# Mutating an antibody Fv against an actinomycete anti-sigma factor

The surface this antibody covered, on an anti-sigma factor from Actinomycetes, was built from loops and short stretches of strand. It combined exposed nonpolar side chains with histidines, acidic residues and a pair of arginines. All structures and changes in binding described here were computed, and none was measured.

The target sequence, possibly a single domain of the protein: MLILLAACGGDDPGTTTTAPGEATQKYPDVIDVTVTEEPGGTYRFDVTISSPYDTPERYADAWRVITPDGEQLGIRELLHDHAAEQPFTRSLGGVEIPDGVSTVVVEGRDLVNGWGGATVEVEVSS

The starting Fv: VH: EVQLLESGGGLVQPGGSLRLSCAASGFTFDEYVMNWVRQAPGKGLEWVSSISVGSDYTYYADSVKGRFTISRDNSKNTLYLQMNSLRAEDTAVYYCAGLSDESLMDVWGQGTTVTVSS VL: DIQMTQSPSSLSASVGDRVTITCRSSQRIGYFLNWYQQKPGKAPKLLIFVTDRLQSGVPSRFRGSGSETDFTLTISGLQPEDSATYYCQQFSPISWTFGGGTKVEIK

Backbone model:
Amino acid sequence: MLILLAACGGDDPGTTTTAPGEATQKYPDVIDVTVTEEPGGTYRFDVTISSPYDTPERYADAWRVITPDGEQLGIRELLHDHAAEQPFTRSLGGVEIPDGVSTVVVEGRDLVNGWGGATVEVEVSS
Amino acid sequence: EVQLLESGGGLVQPGGSLRLSCAASGFTFDEYVMNWVRQAPGKGLEWVSSISVGSDYTYYADSVKGRFTISRDNSKNTLYLQMNSLRAEDTAVYYCAGLSDESLMDVWGQGTTVTVSS
Amino acid sequence: DIQMTQSPSSLSASVGDRVTITCRSSQRIGYFLNWYQQKPGKAPKLLIFVTDRLQSGVPSRFRGSGSETDFTLTISGLQPEDSATYYCQQFSPISWTFGGGTKVEIK
């Protein structure tokens, strides 16, 4: 049904429709994060991703937990498209958060376009 | 126990057809991207085909395009491979294999043998 | 199409040796590469998932490394039961590609 004949981002003279908006989304959006402390002091992240553009050829292929200054604390690879499951939630356990870090950021990666999209900041207890 | 069990292999003449089945048990089959992989006698592993979780997307190796059709029935936890216009070079052990983003693991069957010979 | 070039095609080594198998992809594949061990008459067995994640029950003498186009499987302290053929495998939802295999024999 969706036609991309003139569909482009907002800067394209061919104008944008609802269907082309999904087709032009470059990055997955992180829309929810739940953090749970594990025995032993590591953390489990349950992260919900919205990537309605997903196909086997281009999809959200990871999300990660970083400090505000960009240090990666954990990464969850996404091994296939989720065209049949949108939005979707995946978990990563065993994440170590350094002493002195009170906030972390969760962001998604697109197979083609890299890291980007909406992020979620999460406060973590000391 | 997680299991994949292939069946439907056998001896067939060139130009003939076979349908392979792969029955899954012990895991949530409809969360897995499913694949067929084959191995000719004395040769390496060759990917044949894959089918997406929702069954909307199918992909084939060039060597089998137009001759083979992958399908799945999630209500029966079964993967299929319809093989038409078979050639001698299709002779192999055929494995089904799955990969789940939820469990971050794969699963393999033990294989079924297809022999294409006059 | 992605091609996976695996080397060597065969090797012979002694118990206790360190052996290294390499796998090169014709395109960047990130970390989406597995390593399999296959013994005659058996289905392939996953050893290493996503470049460097050792599967449960696989001995720690197996180690994977690499990224993008160049990947390595290392066996430190080769054992008699490691005699097998090893395959690298790129994976994606649209296709899988296996390397040509490396037959490892114990002297």

Numbering runs sequentially along each chain rather than following an antibody scheme. Antibody residues carry HC or LC, for heavy or light chain, and residues without either label belong to the target.

In the starting model, CDR-H3 lay against the stretch from Arg76 to His82 and reached Arg90. CDR-H2 and CDR-L3 met at Pro56 and Glu57, while CDR-L1 and CDR-L2 faced Glu77. Each mutant was made from, and compared with, the current lead, meaning the best design up to that point.

## HC Y57I

Think of HC Y57I as a large downgrade to predicted binding. HC Tyr57, in CDR-H2, had rested against Pro56, and with isoleucine the complex could not be modelled reliably. Aromatic rings stack well on proline, and a shorter, branched side chain probably could not supply the same flat face.

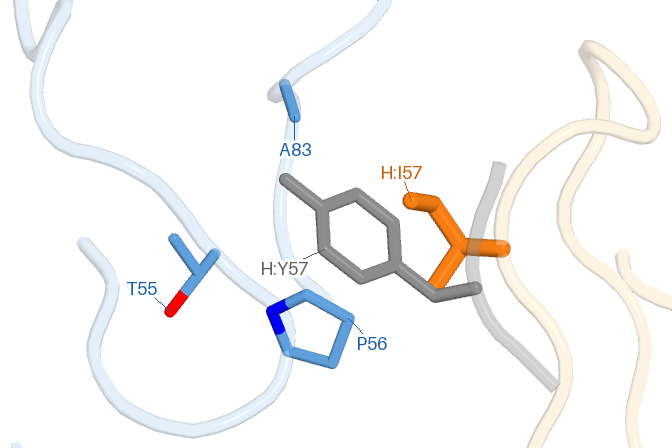
HC Y57I laid onto the earlier pose near Thr55, Pro56 and Ala83, with the old side chain gray, the new one orange and target residues blue. The close-ups each come from a single predicted structure, whose polar contacts are dashed; the description keeps to bonds found in a majority of the models.

## HC Y59T

With HC Y59T, the modelled complex seemed far more loosely bound. HC Tyr59, also in CDR-H2, had lain against Pro56 and Glu57 and hydrogen-bonded to the latter. Threonine made no consistent contact with the target. It retained a hydroxyl, but presumably held it too close to the backbone to reach Glu57.

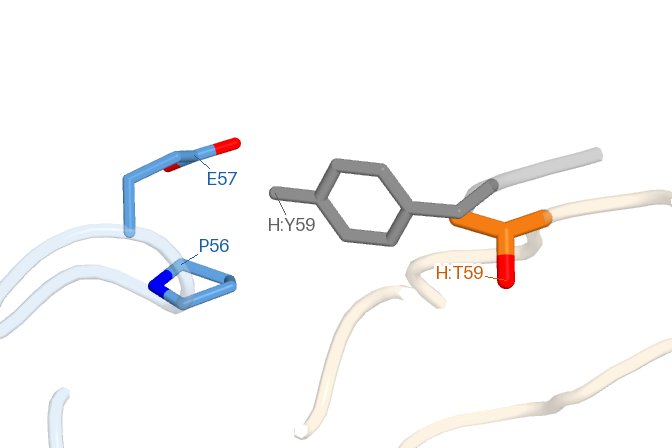
HC Y59T beside the target's Pro56 and Glu57.

## HC Y59W

HC Y59W was flagged by the prediction as much weaker than the current lead. No dependable pose emerged to show what replaced the tyrosine's contacts with Pro56 and Glu57. Tryptophan is aromatic and can donate a hydrogen bond, but it is wider and points its donor elsewhere. Together with the threonine result, this suggested a need for tyrosine's particular shape and reach.

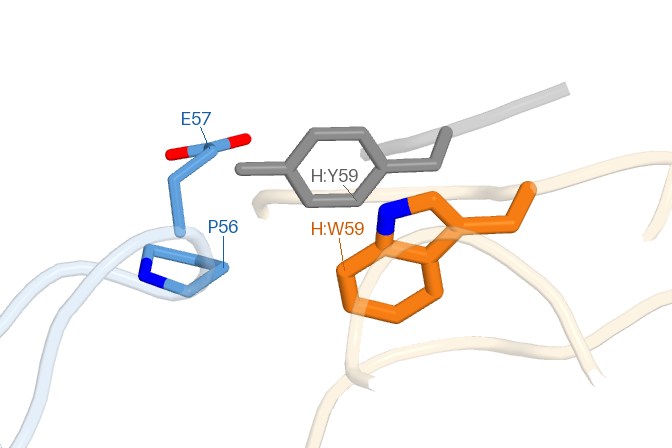
HC Y59W with the target's Pro56 and Glu57.

## HC L104D

In mutant HC L104D, predicted target binding was enhanced. HC Leu104, in CDR-H3, had leaned on Arg76 and Leu79, whereas aspartate formed a salt bridge with Arg76. A carboxylate was plausibly a better partner for that positive charge than a hydrocarbon.

The neighbours adjusted too. HC Asp101 gained a hydrogen bond to His80 but gave up its own salt bridge to Arg76 and its packing against His82, and LC Arg53 lost its salt bridge to Glu77. The net result was favorable, and this mutant became the current lead.

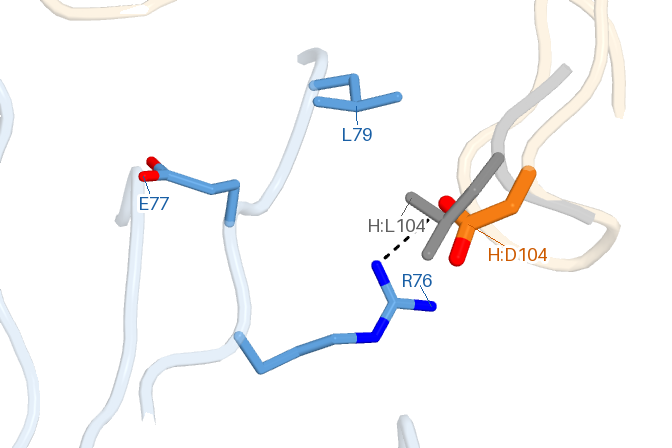
HC L104D among the target's Arg76, Glu77 and Leu79.

## HC Y57N, HC Y59S and LC V50A

Combining HC Y57N, HC Y59S and LC V50A brought a large predicted loss in complex formation. In the lead, the two tyrosines covered Thr55, Pro56 and Glu57, and LC Val50 of CDR-L2 touched Leu79. All three side chains shrank, and the mutant's placement was uncertain. Losing the rings was a likely cause, given the single mutants, but the part played by LC V50A could not be separated.

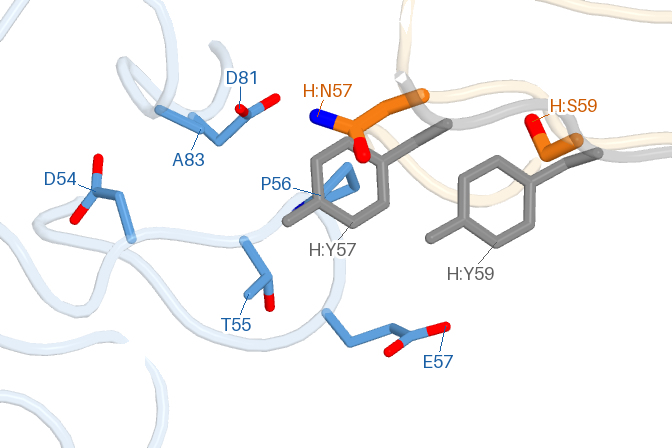
HC Y57N and HC Y59S laid onto the earlier pose around Thr55, Pro56 and Glu57.

## HC E102L

With HC E102L, predicted binding came out stronger than for the current lead. HC Glu102, in CDR-H3, had formed a salt bridge with Arg90, but it also sat close to the like charge of Glu85. Leucine gave up the bridge and still nestled against Arg90, whose long side chain offers nonpolar surface. Relief from repulsion may have outweighed the lost ion pair, a reason to examine everything around a salt bridge before valuing it. The mutation was carried forward alongside HC L104D.

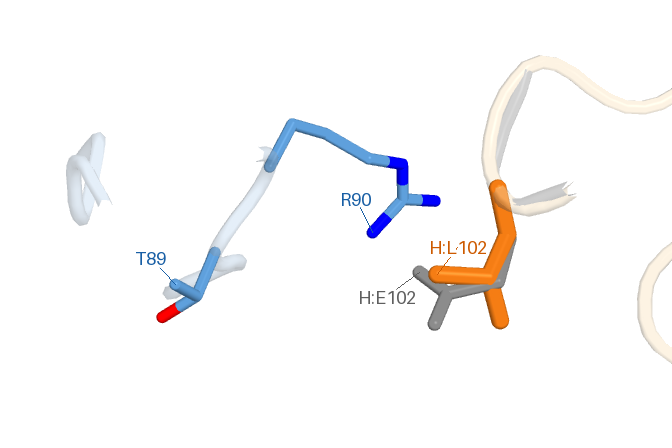
HC E102L next to the target's Thr89 and Arg90.

## LC F32Y

Think of LC F32Y, made alone, as a downgrade to computed binding. LC Phe32, in CDR-L1, had contacted Asp61, Glu77 and Leu79. Tyrosine stayed against the last two and added hydrogen bonds to the backbone of Asp61 and Leu78. Those contacts did not explain the loss, although a hydroxyl must shed water to enter an interface and new bonds do not always repay that cost.

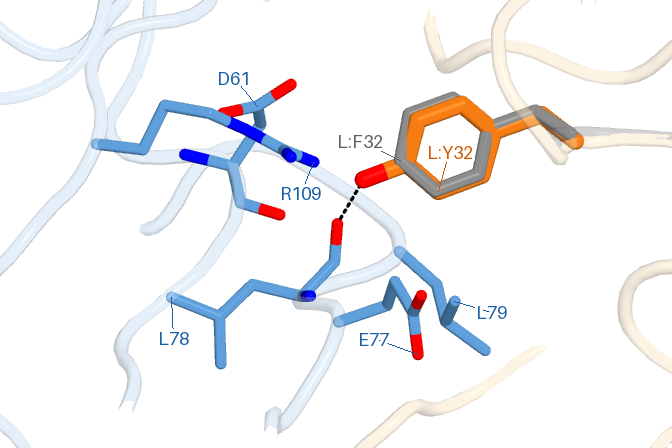
LC F32Y near the target's Asp61, Glu77, Leu78 and Leu79.

## LC Y31F, LC F32Y and LC R53K

With LC Y31F, LC F32Y and LC R53K, the complex seemed much more loosely bound in the prediction. LC position 31 had no steady partner before or after. LC Tyr32 hydrogen-bonded to the backbone and side chain of Asp61 but lacked the phenylalanine's packing against Glu77 and Leu79. In CDR-L2, LC Lys53 formed a salt bridge with Glu77, which the arginine had only grazed. The lost packing may have mattered more than the polar gains, though no single mutation could be blamed.

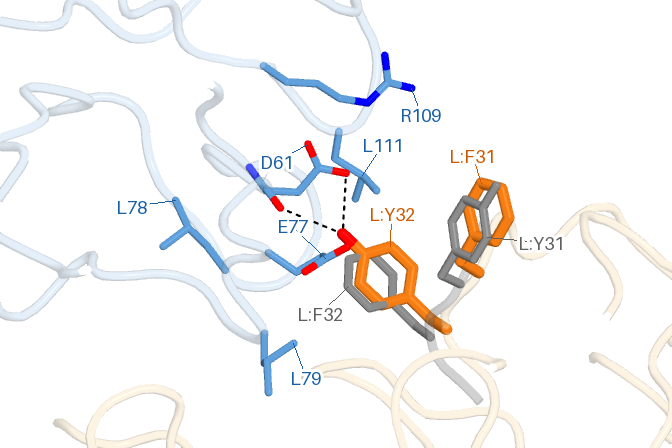
LC Y31F and LC F32Y facing Asp61, Glu77, Leu78 and Leu79.

## LC P93Y

LC P93Y was flagged as probably far looser than the current lead, by computation. LC Pro93, in CDR-L3, had fitted against Pro56, His80 and the target's own Tyr59. The mutant yielded no trustworthy arrangement of the complex. Tyrosine may have been too bulky for that niche, and removing proline may also have relaxed the loop's shape.

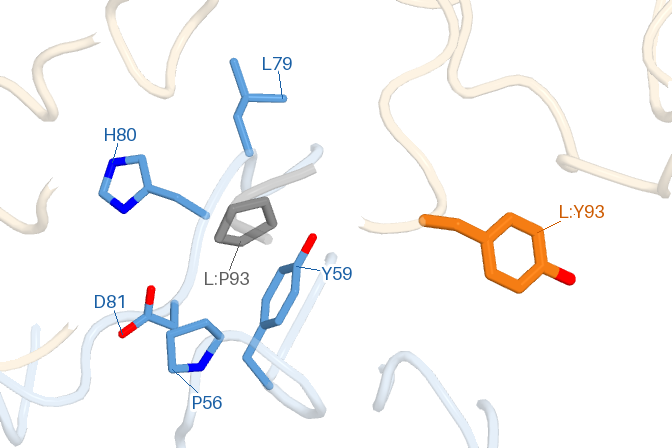
LC P93Y laid onto the earlier pose among the target's Pro56, Tyr59 and His80.

## HC D106F, LC Y31F and LC F32Y

In the mutant carrying HC D106F, LC Y31F and LC F32Y, modelled target binding was enhanced. In CDR-H3, HC Asp106 had made no steady contact, and phenylalanine just brushed Leu79. LC Phe31 settled against Glu77, which the tyrosine had not done. LC Tyr32 traded packing on Asp61 and Glu77 for packing on Leu78, stayed against Leu79, and hydrogen-bonded to the backbone of Asp61 and Leu78. Elsewhere, HC Val53 gained contact with Ala84.

LC F32Y had fared worse alone, and both light-chain mutations had fared much worse alongside LC R53K, so their effect appeared to depend on context. HC D106F was never tested alone and could not be given the credit. All three entered the current lead together.

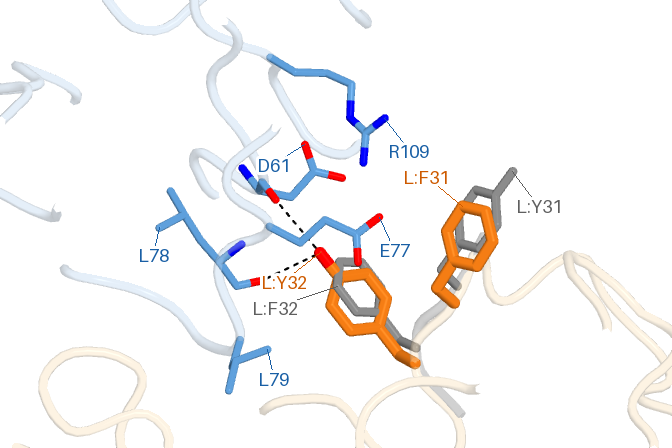
LC Y31F and LC F32Y alongside Asp61, Glu77, Leu78 and Leu79.

## HC Y59V, HC D101S and HC L102D

The predicted consequence of HC Y59V, HC D101S and HC L102D was a large loss of binding. In the lead, HC Asp101 lay against Leu78, Leu79 and His80 and formed a salt bridge with Arg90. It also hydrogen-bonded to His80, His82 and the Leu79 backbone, while its own backbone bonded to Arg76, His80 and Arg90.

This mutant removed that carboxylate, took away the ring covering Pro56 and Glu57, and replaced the leucine on Arg90 with an acid. It could not be placed with confidence, and any of the three changes might have contributed.

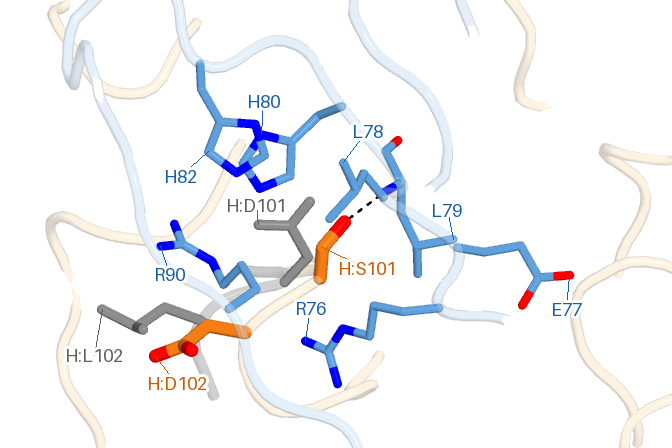
HC D101S and HC L102D near Arg76, Leu79, His80, His82 and Arg90.

## HC D101L

With HC D101L, computed binding came out far weaker than for the current lead. This mutant isolated the CDR-H3 aspartate, and again no reliable pose was found. Leucine branches much as aspartate does, but its side chain can neither accept hydrogen bonds from the histidines nor pair with Arg90. The site therefore seemed to require the carboxylate's chemistry.

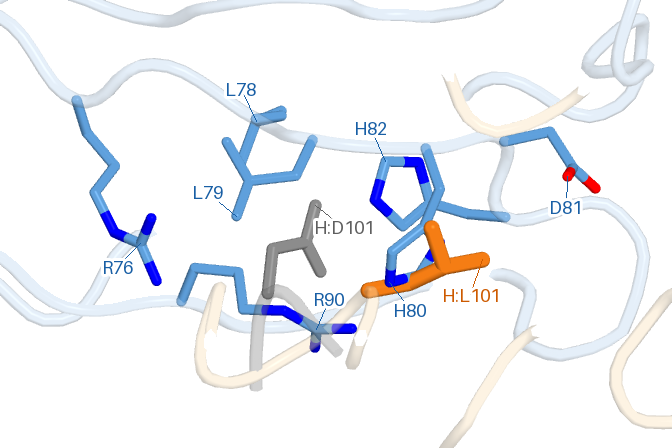
HC D101L laid onto the earlier pose among Arg76, Leu79, His80, His82 and Arg90.

## HC L102I

Think of HC L102I as a neutral mutation for predicted binding. Isoleucine sat against Arg90 as leucine had, although the overall pose shifted. Both are uncharged and similar in size, so the exact branching apparently mattered little. The lead kept its leucine.

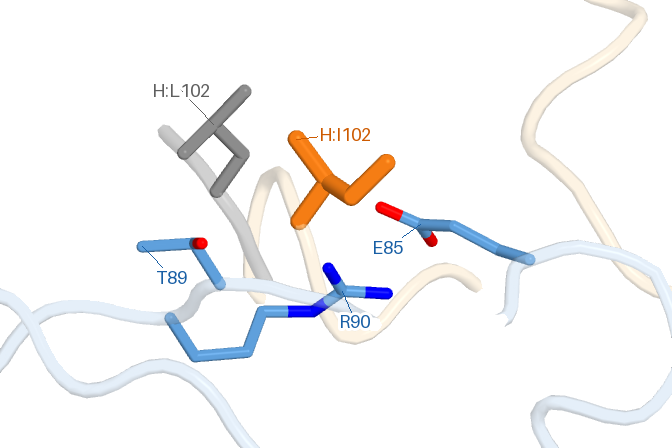
HC L102I near the target's Glu85, Thr89 and Arg90.

## HC V53T

With HC V53T, the modelled complex seemed about as tightly bound as before. HC Val53, in CDR-H2, had rested on Ala84, and threonine made only a glancing contact. Exchanging a methyl for a hydroxyl preserved the shape, and this small nonpolar contact probably contributed little. Valine was retained.

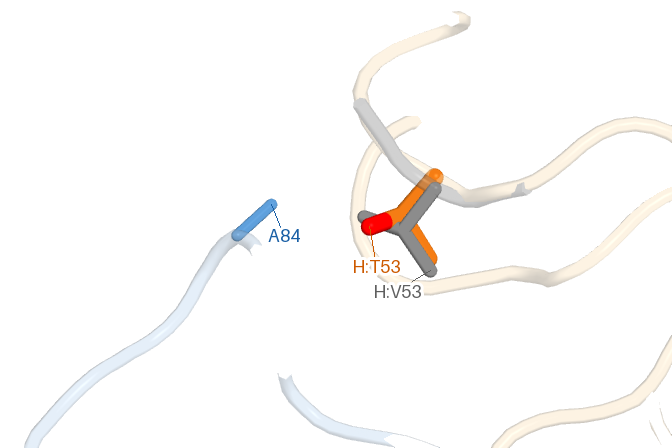
HC V53T beside the target's Ala84.

## HC L99T

HC L99T was flagged as probably indistinguishable from the current lead in predicted binding. HC Leu99, in CDR-H3, had pressed against Leu79, while the smaller threonine only skimmed Leu79 and His80. HC Asp101 lost its backbone hydrogen bond to Arg90, but LC Tyr32 gained a hydrogen bond to the target's Tyr59 and LC Val50 gained contact with Glu77. These changes may have cancelled out, and the mutation was not adopted.

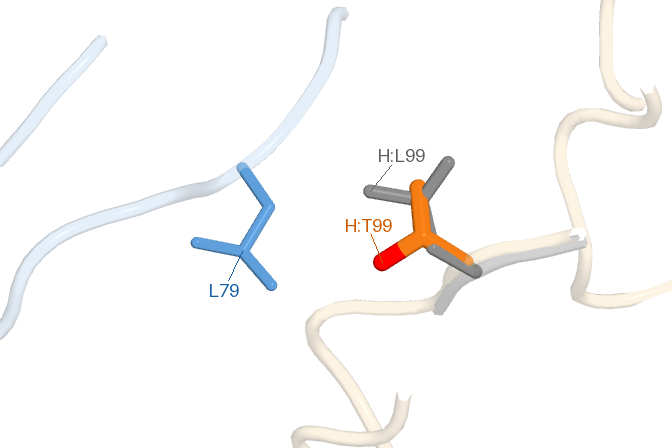
HC L99T next to the target's Leu79.

## HC Y57I, HC S100V and LC Y32H

In the mutant with HC Y57I, HC S100V and LC Y32H, predicted target binding was greatly diminished. HC Ile57 still reached Pro56 but lost Thr55. HC Val100, in CDR-H3, lacked the serine's light contact with Leu79 and His80. LC His32 lost the tyrosine's backbone hydrogen bonds and its hold on Leu79, merely grazing Leu78 and the target's Tyr59.

HC Asp101 also lost its packing against Leu78, a hydrogen bond to His80 and its backbone bond to Arg90. HC Y57I had been costly alone in the starting design, but the shares of the three mutations here were unresolved.

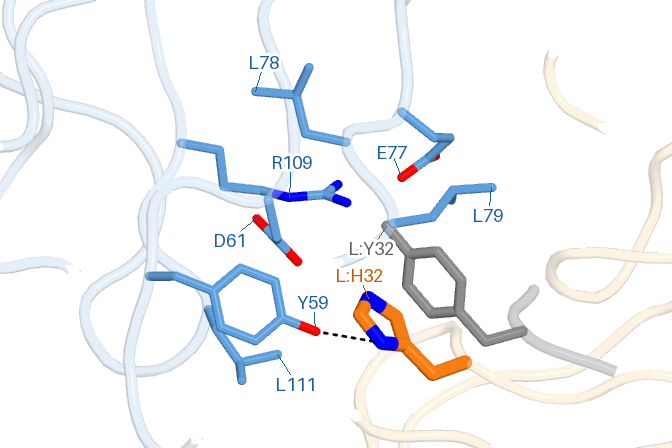
LC Y32H near the target's Tyr59, Asp61, Leu78 and Leu79.

## The resulting design

The best design overall carried HC E102L, HC L104D, HC D106F, LC Y31F and LC F32Y. It was predicted to bind far better than the starting antibody, and its interface was modelled with confidence.

Its sequence: VH: EVQLLESGGGLVQPGGSLRLSCAASGFTFDEYVMNWVRQAPGKGLEWVSSISVGSDYTYYADSVKGRFTISRDNSKNTLYLQMNSLRAEDTAVYYCAGLSDLSDMFVWGQGTTVTVSS VL: DIQMTQSPSSLSASVGDRVTITCRSSQRIGFYLNWYQQKPGKAPKLLIFVTDRLQSGVPSRFRGSGSETDFTLTISGLQPEDSATYYCQQFSPISWTFGGGTKVEIK

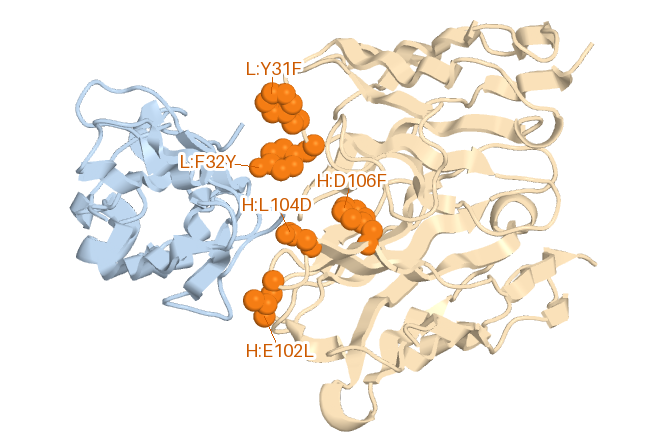
The final complex, with the target pale blue, the antibody pale orange and the side chains that differ from the start as orange spheres.

## What this target wants from a binder

The predictions favored an interface built on two regions. At the first, HC Asp101 supplied a carboxylate to His80, His82 and Arg90. Beside it, the models preferred an aspartate at HC 104 for Arg76, and leucine or isoleucine at HC 102, where Glu85 lay near Arg90. At the second region, around Pro56 and Glu57, they favored tyrosines at HC 57 and HC 59 and the compact proline at LC 93.

Leu79 drew a nonpolar surround from HC Leu99, LC Tyr32, LC Val50 and LC Phe91, although threonine was tolerated at HC 99, as it was at HC 53 near Ala84. LC Phe31, LC Tyr32 and HC Phe106 were favored as a set, with no evidence that any one helped alone.

The predictions argued against shrinking either CDR-H2 tyrosine, enlarging HC 59 to tryptophan, putting a bulky ring at LC 93, removing the HC 101 carboxylate or placing an acid close to Glu85. They also cautioned against judging a mutation by its new hydrogen bonds or salt bridges alone, since those appeared in both stronger and weaker modelled complexes.